Biochemist: The target is an HPt domain-containing protein from Arthrobacter. HPt domains are best known for passing phosphoryl groups along bacterial signalling relays. The chain considered here, possibly one domain of the protein, reads: MTVTMLPLVCTATLHSLEESLDGEQALCRSFVCRYVDMWPQRFNRICDAVTTGQKDDAMDAALSLRSSSMMVGAARLGELATDLIRSLEGGCPGAAAKTLPALQLCGNQTAYHLKTSYVNAA

The binder is a 63-residue minibinder, and its starting sequence is: MRAEEIERAFERFLEEVSPYVSERTVRELRLAFDFFRDVLERSGSPNAATFSVRVIRHFLRQL

Backbone model:
């Protein structure tokens, strides 16, 4: 399955998170709101680390993005984070830098979708 | 204090699972905890420590 075939958000994953919180939808909304609010700073950290050759910081930021994406069901962004991690493990900074425009576009789309369809839909 | 309760619950769970998962998974568990810790702390929920473990189990099921 290619990244473009994945949904921006897997709603089954969001439902599972709500169940883990005993159906406390307001708390789950707070998790997703935090995820959305963190996105600009997460992208800036990734971009700075990749473009200045700080591989360890880039890896830490990418893993942080992937783990939080998996928790809220941001499937497409999570897969792009996985691609970034693979590029960083391959030791080619140019390959990692090439993923950044797609990462930014997907993250902006994901944040907007979650904000409008989950956080504000209450 | 509630912050300490949440962290103790996570560290106990991590200690229990760490022999059975990879080092990469342990690192991702810690990053996942860092993501949700503040949300749980600010929630004021009396169940925050329990929720921290259940949210981490939710993450593990995605792997």
């Amino acid at each position: 399955m290619t990244v473009t075939m994945l949904p921006l958000v897997c709603t089954a994953t969001l439902h599972s998170l709500e169940e883990s919180l005993d159906g406390e939808q307001a708390l789950c909304r707070s998790f997703v709101c935090r995820y959305v609010d963190m996105w600009p700073q997460r992208f800036n950290r990734i971009c700075d680390a990749v473009t200045t050759g700080q591989k360890d910081d880039a890896m830490d930021a990418a893993l942080s993005l992937r783990s939080s994406s998996m928790m809220v069901g941001a499937a497409r962004l999570g897969e792009l984070a996985t691609d970034l991690i693979r590029s960083l493990e391959g030791g080619c900074p140019g390959a990692a830098a090439k993923t950044l425009p797609a990462l930014q576009l997907c993250g902006n789309q994901t944040a907007y979708h979650l904000k409008t369809s989950y956080v504000n839909a209450a | 204090m509630r912050a300490e309760e949440i962290e103790r619950a996570f560290e106990r769970f991590l200690e229990e699972v760490s022999p059975y998962v990879s080092e990469r998974t342990v690192r991702e568990l810690r990053l996942a905890f860092d993501f949700f810790r503040d949300v749980l702390e600010r929630s004021g929920s009396p169940n925050a420590a329990t929720f921290s473990v259940r949210v981490i189990r939710h993450f593990l099921r995605q792997l």

What does the binding site look like?

Structural biologist: It is mostly helical and has two characters. Leu17, Leu21, Leu27, Phe31, Leu63, Met70 and Met71 on the target give it a greasy core. Around them sit charged residues of both signs: Asp22, Glu24, Asp60 and Glu89 are acidic, while Arg34, Arg42 and Arg66 are basic. The binder meets this surface with its second and third helices. Everything here, the contacts as well as the verdicts on binding, is computed from modelled complexes, and none of it has been measured.

Biochemist: Start with helix 2 of the binder. One mutant carries two changes, Phe35 to His and Phe36 to Thr. What were those two rings doing?

Structural biologist: Phe35 lies against the target's Arg34, Tyr35, Met38, Ser68, Met71 and Val72, and Phe36 against its Phe31 and Met71. With both replaced, the mutant is more likely to bind, by the model, so it becomes the reference. His35 still packs on Phe31, Arg34, Tyr35 and Met71, and its side chain adds a hydrogen bond to the backbone of Phe31. Thr36 keeps only Phe31. A plausible reason is that polar side chains suit this partly polar edge, but the pair cannot be split into separate credits.

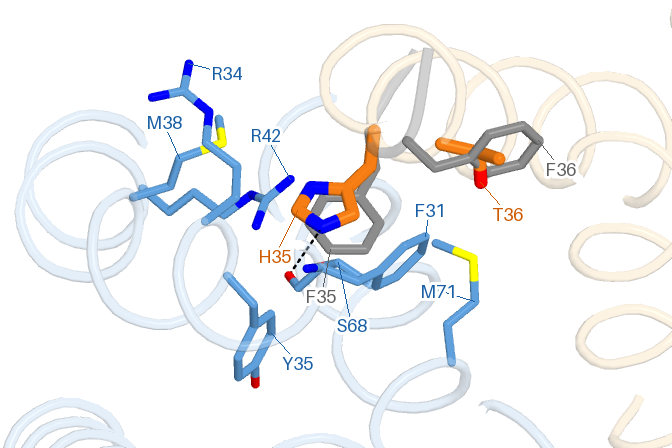
Phe35 to His and Phe36 to Thr on the binder, old side chains in gray and new ones in orange, with target residues including Phe31, Arg34, Tyr35 and Met71 in blue. Here and below, any dashes link polar atoms that lie close in one sampled model; the description keeps to bonds found in a majority of the models.

Biochemist: Now helix 3, with Phe51 to Lys. What does the phenylalanine touch?

Structural biologist: It packs on the target's Leu21, Asp22, Glu24 and Leu27, a patch that is half greasy and half acidic. The lysine is predicted to improve binding, and it joins the reference. Lys51 still lies along Leu21 and Asp22 and forms a salt bridge with Glu24, while the binder's Ser45 gains a hydrogen bond to that same glutamate. The likely reason is charge: a positive side chain answers the two acids.

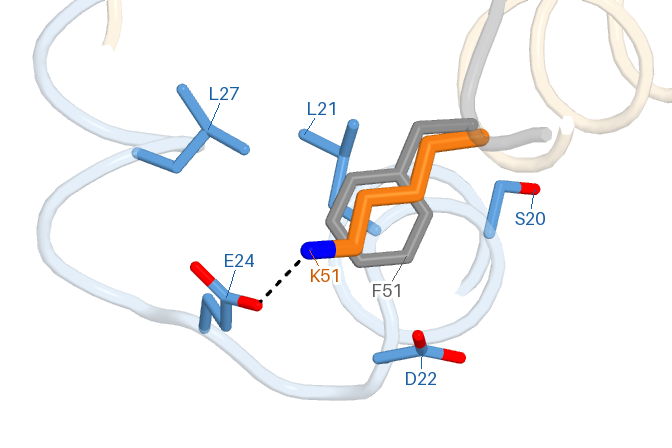
Phe51 to Lys on the binder, beside target residues Leu21, Asp22, Glu24 and Leu27.

Biochemist: Next, Leu31 to Met, back on helix 2. It swaps one greasy side chain for another.

Structural biologist: Leu31 packs on the target's Leu63 and Ser64. The methionine mutant comes out behind in the prediction, so leucine stays. Met31 keeps both contacts and also reaches Asp60, so the contacts don't account for the loss.

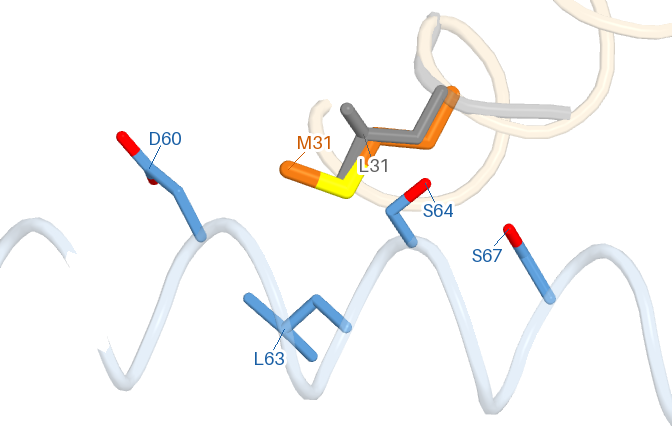
Leu31 to Met on the binder, with target residues Asp60, Leu63 and Ser64.

Biochemist: And His58 to Phe, on helix 3?

Structural biologist: His58 packs on the target's Thr13, Ser16, Leu17 and Met71, and it hydrogen-bonds to Ser16 and to the backbone of Met71. With phenylalanine the modelled interaction gets weaker, and the change is dropped. Phe58 keeps all four packing contacts but neither hydrogen bond. That probably explains the result, since a phenylalanine side chain cannot form those bonds.

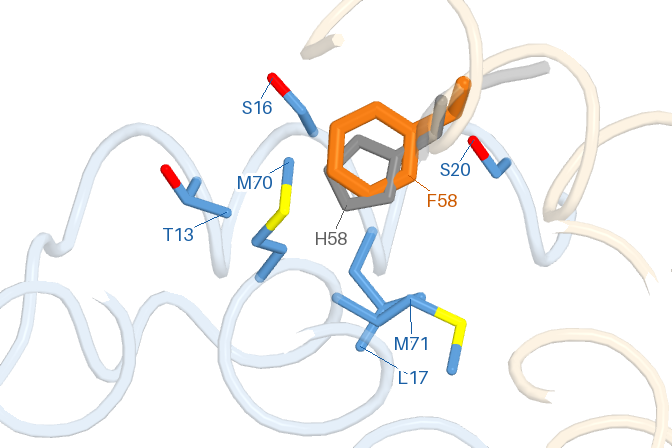
His58 to Phe on the binder, with target residues Thr13, Ser16, Leu17 and Met71.

Biochemist: Another double mutant: Leu31 to Asn with Arg54 to Phe. What is at stake?

Structural biologist: Leu31 has its packing on the target's Leu63 and Ser64. Arg54 packs on Ser20 and forms a salt bridge with Asp22. The mutant is expected to be a much weaker binder, and the reference stands. Asn31 touches only Ser64, and Phe54 only Ser20. The probable cause is the loss of a greasy contact and an ion pair together, though the model doesn't say which costs more.

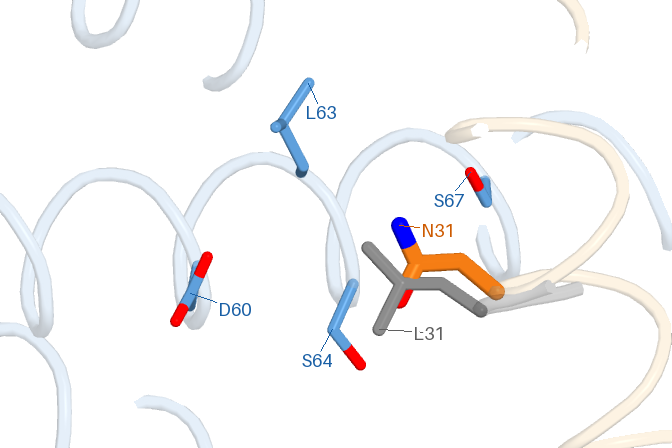
Leu31 to Asn on the binder, with target residues Asp60, Leu63, Ser64 and Ser67.

Biochemist: Position 35 again, this time His35 to Gln.

Structural biologist: His35 hydrogen-bonds to the backbone of the target's Phe31 and packs on Phe31, Arg34, Tyr35 and Met71. Glutamine leaves the prediction about where it was, so histidine is retained. Gln35 keeps Phe31 and Met71, and trades the old hydrogen bond for one to the target's Arg42. One polar contact seems to stand in for another.

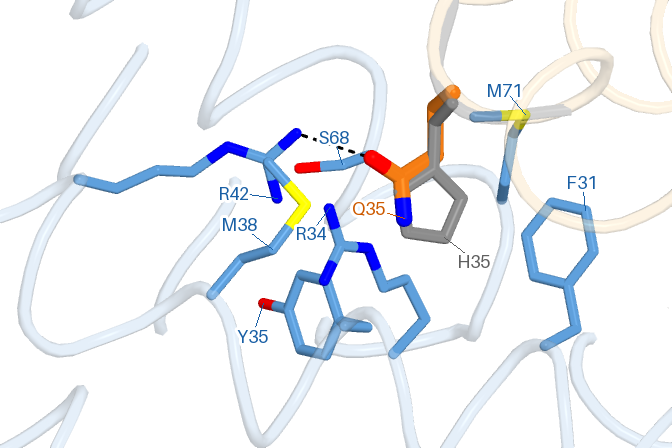
His35 to Gln on the binder, with target residues Phe31, Arg34, Tyr35, Arg42 and Met71.

Biochemist: Then Val55 to Ile, which adds a single carbon in helix 3.

Structural biologist: Val55 sits in the greasy core, against the target's Leu17, Leu21 and Phe31. By the model, the isoleucine mutant is far less likely to bind, and valine stays. Ile55 touches the same three residues, but contacts elsewhere slip: His35 loses its hydrogen bond to Phe31, Ser45 loses its own to Glu24, and Lys51 no longer packs on Asp22. Perhaps the space is too tight for a larger side chain.

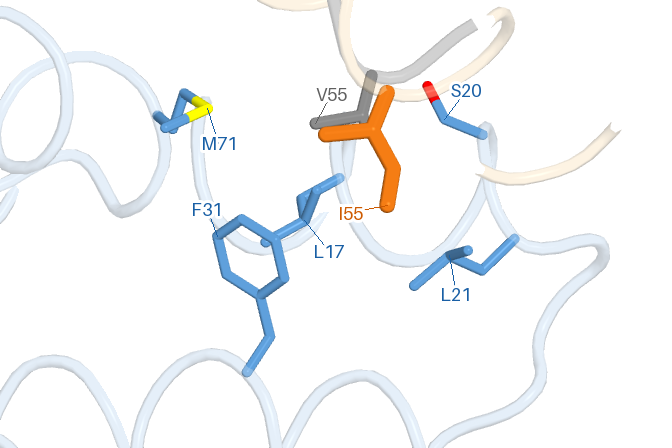
Val55 to Ile on the binder, with target residues Leu17, Leu21, Phe31 and Met71.

Biochemist: Leu31 to His comes paired with Arg57 to Tyr. Does Arg57 touch the target at all?

Structural biologist: Not steadily, whereas Leu31 has its packing on the target's Leu63 and Ser64. The prediction for this mutant barely moves, and neither change is carried forward. His31 keeps both of the leucine's contacts and adds packing and a hydrogen bond to Asp60. Tyr57, like the arginine, makes no steady contact. The new polar contact may offset the lost leucine.

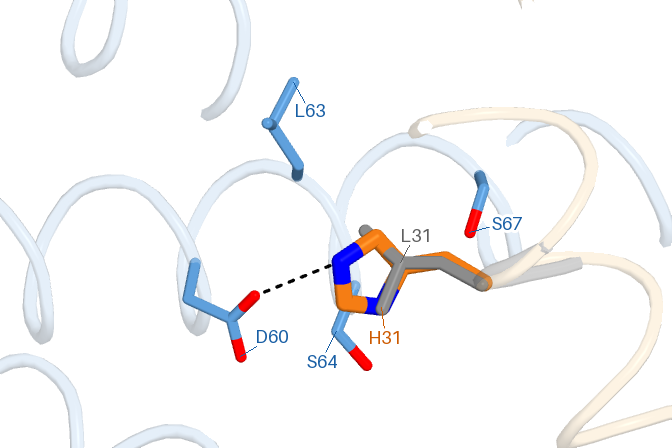
Leu31 to His on the binder, with target residues Asp60, Leu63 and Ser64.

Biochemist: The same Leu31 to His also appears with Val39 to Phe.

Structural biologist: Val39 packs on the target's Phe31 and Arg34, and Leu31 is placed as before. This combination is predicted to impair binding, so the reference is unchanged. His31 packs on Asp60, Leu63 and Ser64, now without the hydrogen bond. Phe39 reaches Leu27, Ser30 and Phe31 but leaves Arg34, and His35 loses its hydrogen bond as well as its packing on Arg34 and Tyr35. Since His31 was tolerated in the previous mutant, suspicion falls on the bulk of Phe39, but no mutant tests it alone.

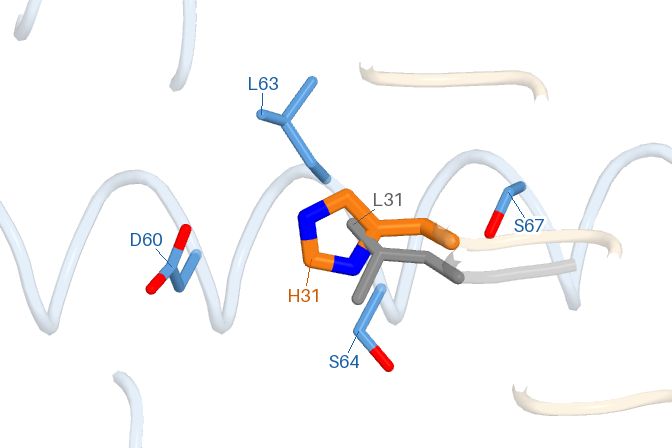
Leu31 to His on the binder, in the mutant that also carries Val39 to Phe, with target residues Asp60, Leu63 and Ser64.

Biochemist: Here is a pair spanning both helices: Glu28 to Met and Val55 to Ile.

Structural biologist: Glu28 packs on the target's Leu63 and forms a salt bridge with Arg66, and Val55 fills its place in the core. The mutant falls far behind in the prediction, and both changes are dropped. Met28 packs on Leu63 and Arg66, and its backbone hydrogen-bonds to Ser67, but the ion pair is gone. Ile55 was just as damaging on its own, so the share due to Met28 stays unknown.

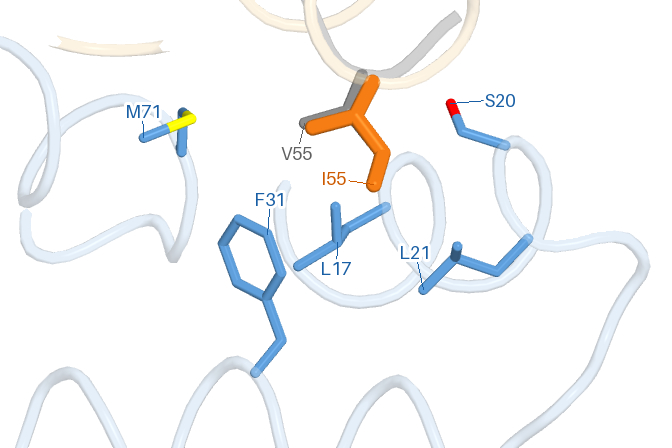
Val55 to Ile on the binder, in the mutant that also carries Glu28 to Met, with target residues Leu17, Leu21 and Phe31.

Biochemist: Now Lys51 to Glu, together with Gln62 to Phe near the end of the chain.

Structural biologist: Lys51 packs on the target's Leu21 and Asp22 and pairs with Glu24. Gln62 packs on Met70 and hydrogen-bonds to its backbone. With both replaced, the modelled interaction gets much weaker, and the reference holds. Glu51 keeps none of the lysine's contacts and sits close to Glu24, acid beside acid. Phe62 leaves Met70 for Thr13. Charge repulsion is a likely contributor, but the two effects are not separated.

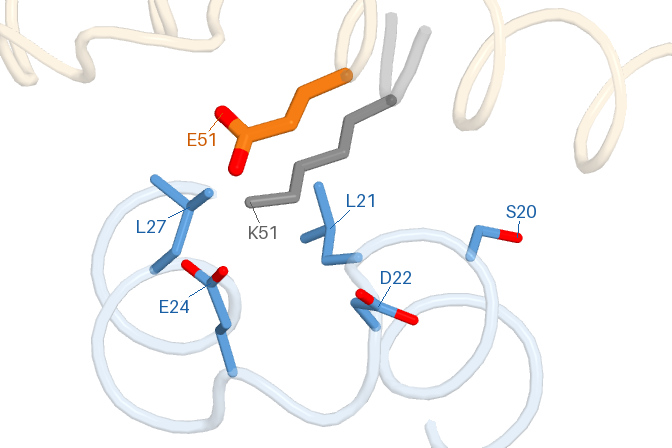
Lys51 to Glu on the binder, with target residues Leu21, Asp22 and Glu24.

Biochemist: Thr36 to Ile puts a greasy side chain back at position 36. What does the threonine hold?

Structural biologist: Only the target's Phe31. The isoleucine mutant is expected to be a weaker binder, so threonine remains. Ile36 packs on Phe31 and also on Met71, while His35 loses its hydrogen bond to the Phe31 backbone. That loss is a weak explanation, because Gln35 gave up the same bond at no predicted cost. The contacts leave this result open.

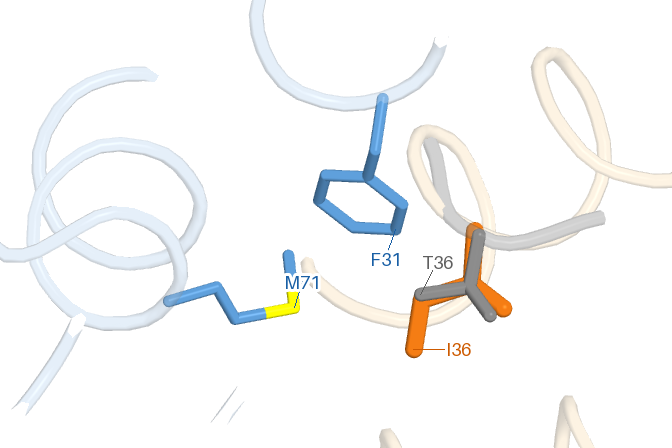
Thr36 to Ile on the binder, with target residues Phe31 and Met71.

Biochemist: Next come Asp38 to Ser and Val55 to Leu in one mutant.

Structural biologist: Asp38 forms a salt bridge with the target's Arg34, and Val55 packs on Leu17, Leu21 and Phe31. The mutant is predicted to bind far less well, and neither change is kept. Ser38 replaces the salt bridge with a hydrogen bond to Arg34, and Leu55 loses touch with Leu17. Leucine is larger than valine, as isoleucine is, so a tight fit at 55 is again a fair guess, with the lost charge at 38 possibly adding to it.

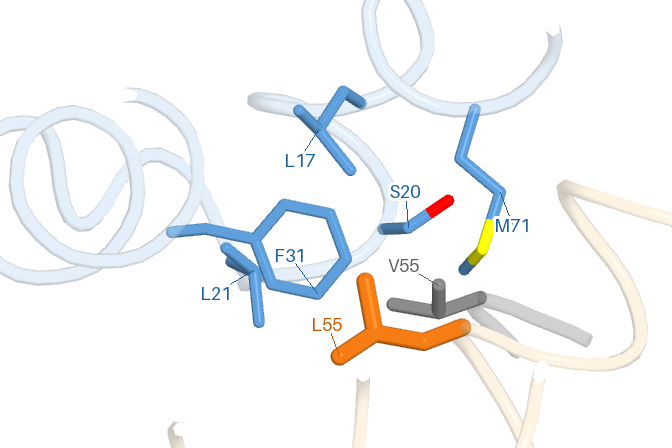
Val55 to Leu on the binder, with target residues Leu17, Leu21 and Phe31.

Biochemist: Leu31 to Phe with Leu63 to Val, the second being the binder's final residue?

Structural biologist: Yes. The binder's Leu63 packs on the target's Met70, and its Leu31 on the target's Leu63 and Ser64. This mutant is much less likely to bind, by the model, and the reference carries on. Yet Phe31 keeps both contacts and adds Asp60, and Val63 still packs on Met70. Nothing in the contacts explains so large a drop.

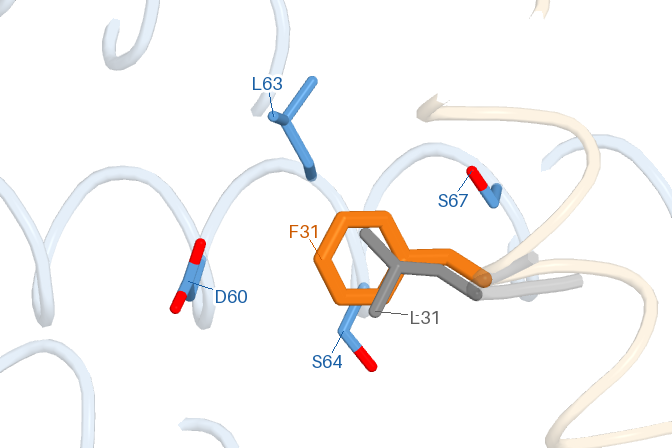
Leu31 to Phe on the binder, with target residues Asp60, Leu63 and Ser64.

Biochemist: Glu28 to Asp shortens an acid, and it comes with Leu40 to Phe.

Structural biologist: Glu28 has its salt bridge with the target's Arg66 and its packing on Leu63, and Leu40 packs on Leu27. The pair is predicted to impair binding severely, so both original residues stay. Asp28 keeps the salt bridge but not Leu63, perhaps because it is shorter. Phe40 spreads over Leu21, Leu27 and Phe31, while Arg24, Lys51 and His58 each lose a packing contact. The damage can't be assigned to either change.

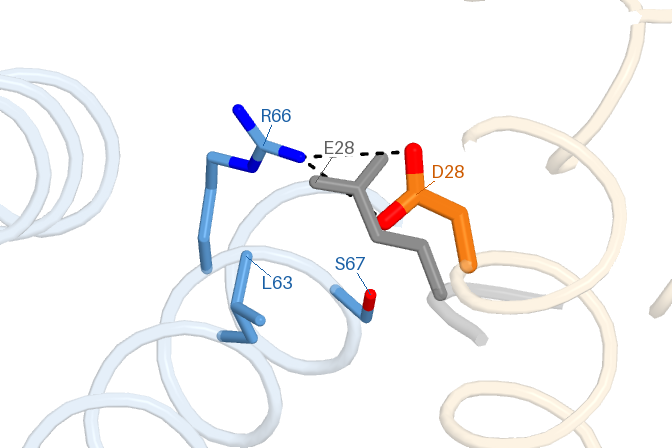
Glu28 to Asp on the binder, with target residues Leu63, Arg66 and Ser67.

Biochemist: And Phe59 to Met, on helix 3?

Structural biologist: Phe59 packs on the target's Ser67, Met70 and Met71. The methionine mutant comes out far behind in the prediction, and phenylalanine stays. Met59 holds only Met71. The lost packing of a broad aromatic ring is the likely reason.

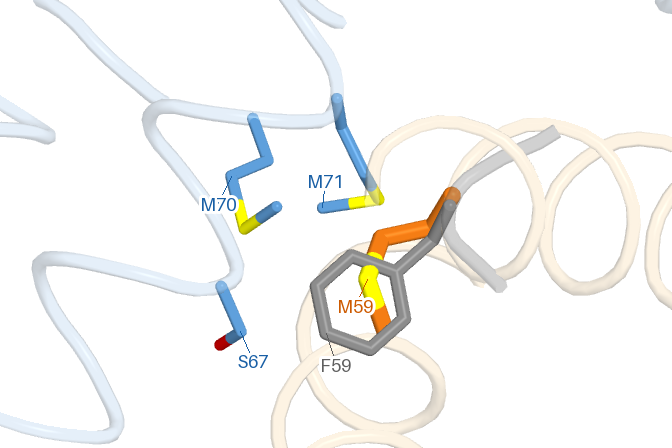
Phe59 to Met on the binder, with target residues Ser67, Met70 and Met71.

Biochemist: Which design stands at the end, and how does it compare with the start?

Structural biologist: The best is the starting design with three changes: Phe35 to His, Phe36 to Thr and Phe51 to Lys. It is expected to be a far stronger binder than the start, and the model is confident of its interface. Its sequence is: MRAEEIERAFERFLEEVSPYVSERTVRELRLAFDHTRDVLERSGSPNAATKSVRVIRHFLRQL

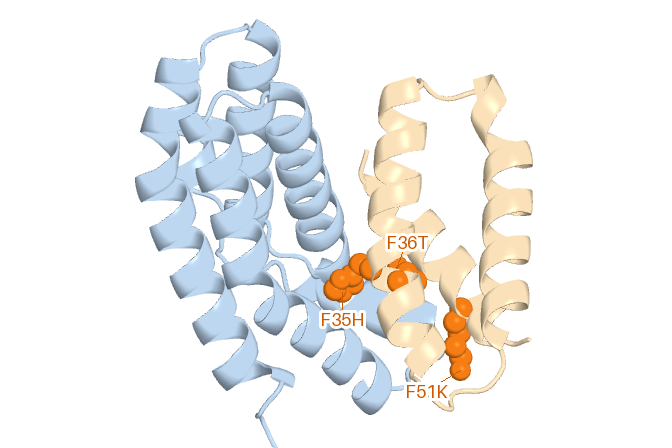
The whole final complex, target in pale blue and binder in pale orange, with the side chains that differ from the start, at positions 35, 36 and 51, as orange spheres.

Biochemist: So what does this target want from a binder?

Structural biologist: The predictions favor a small greasy centre framed by matched charges. At the centre, position 55 wants valine, as both larger side chains there went with large losses, isoleucine even on its own. Position 59 wants phenylalanine over the target's Met70 and Met71. Position 58 wants histidine, which packs and hydrogen-bonds at once.

At the rim, position 51 wants lysine facing Asp22 and Glu24, and an acid there looks unwise. Position 35 accepts histidine or glutamine, and threonine is preferred to isoleucine at 36. Leucine is the safest choice at 31: methionine is predicted to be worse, while histidine held level in one pairing.

Biochemist: And the remaining charged positions?

Structural biologist: Arg24, Arg27, Glu28, Asp38 and Arg54 all form salt bridges with the target in the final model. Keeping them is sensible, but the evidence is thinner: 28, 38 and 54 were changed only alongside other residues, and 24 and 27 not at all. The same doubt covers the larger rings at 39 and 40. What the predictions advise against is extra bulk in the core, lost hydrogen bonds at 58, and like charges face to face.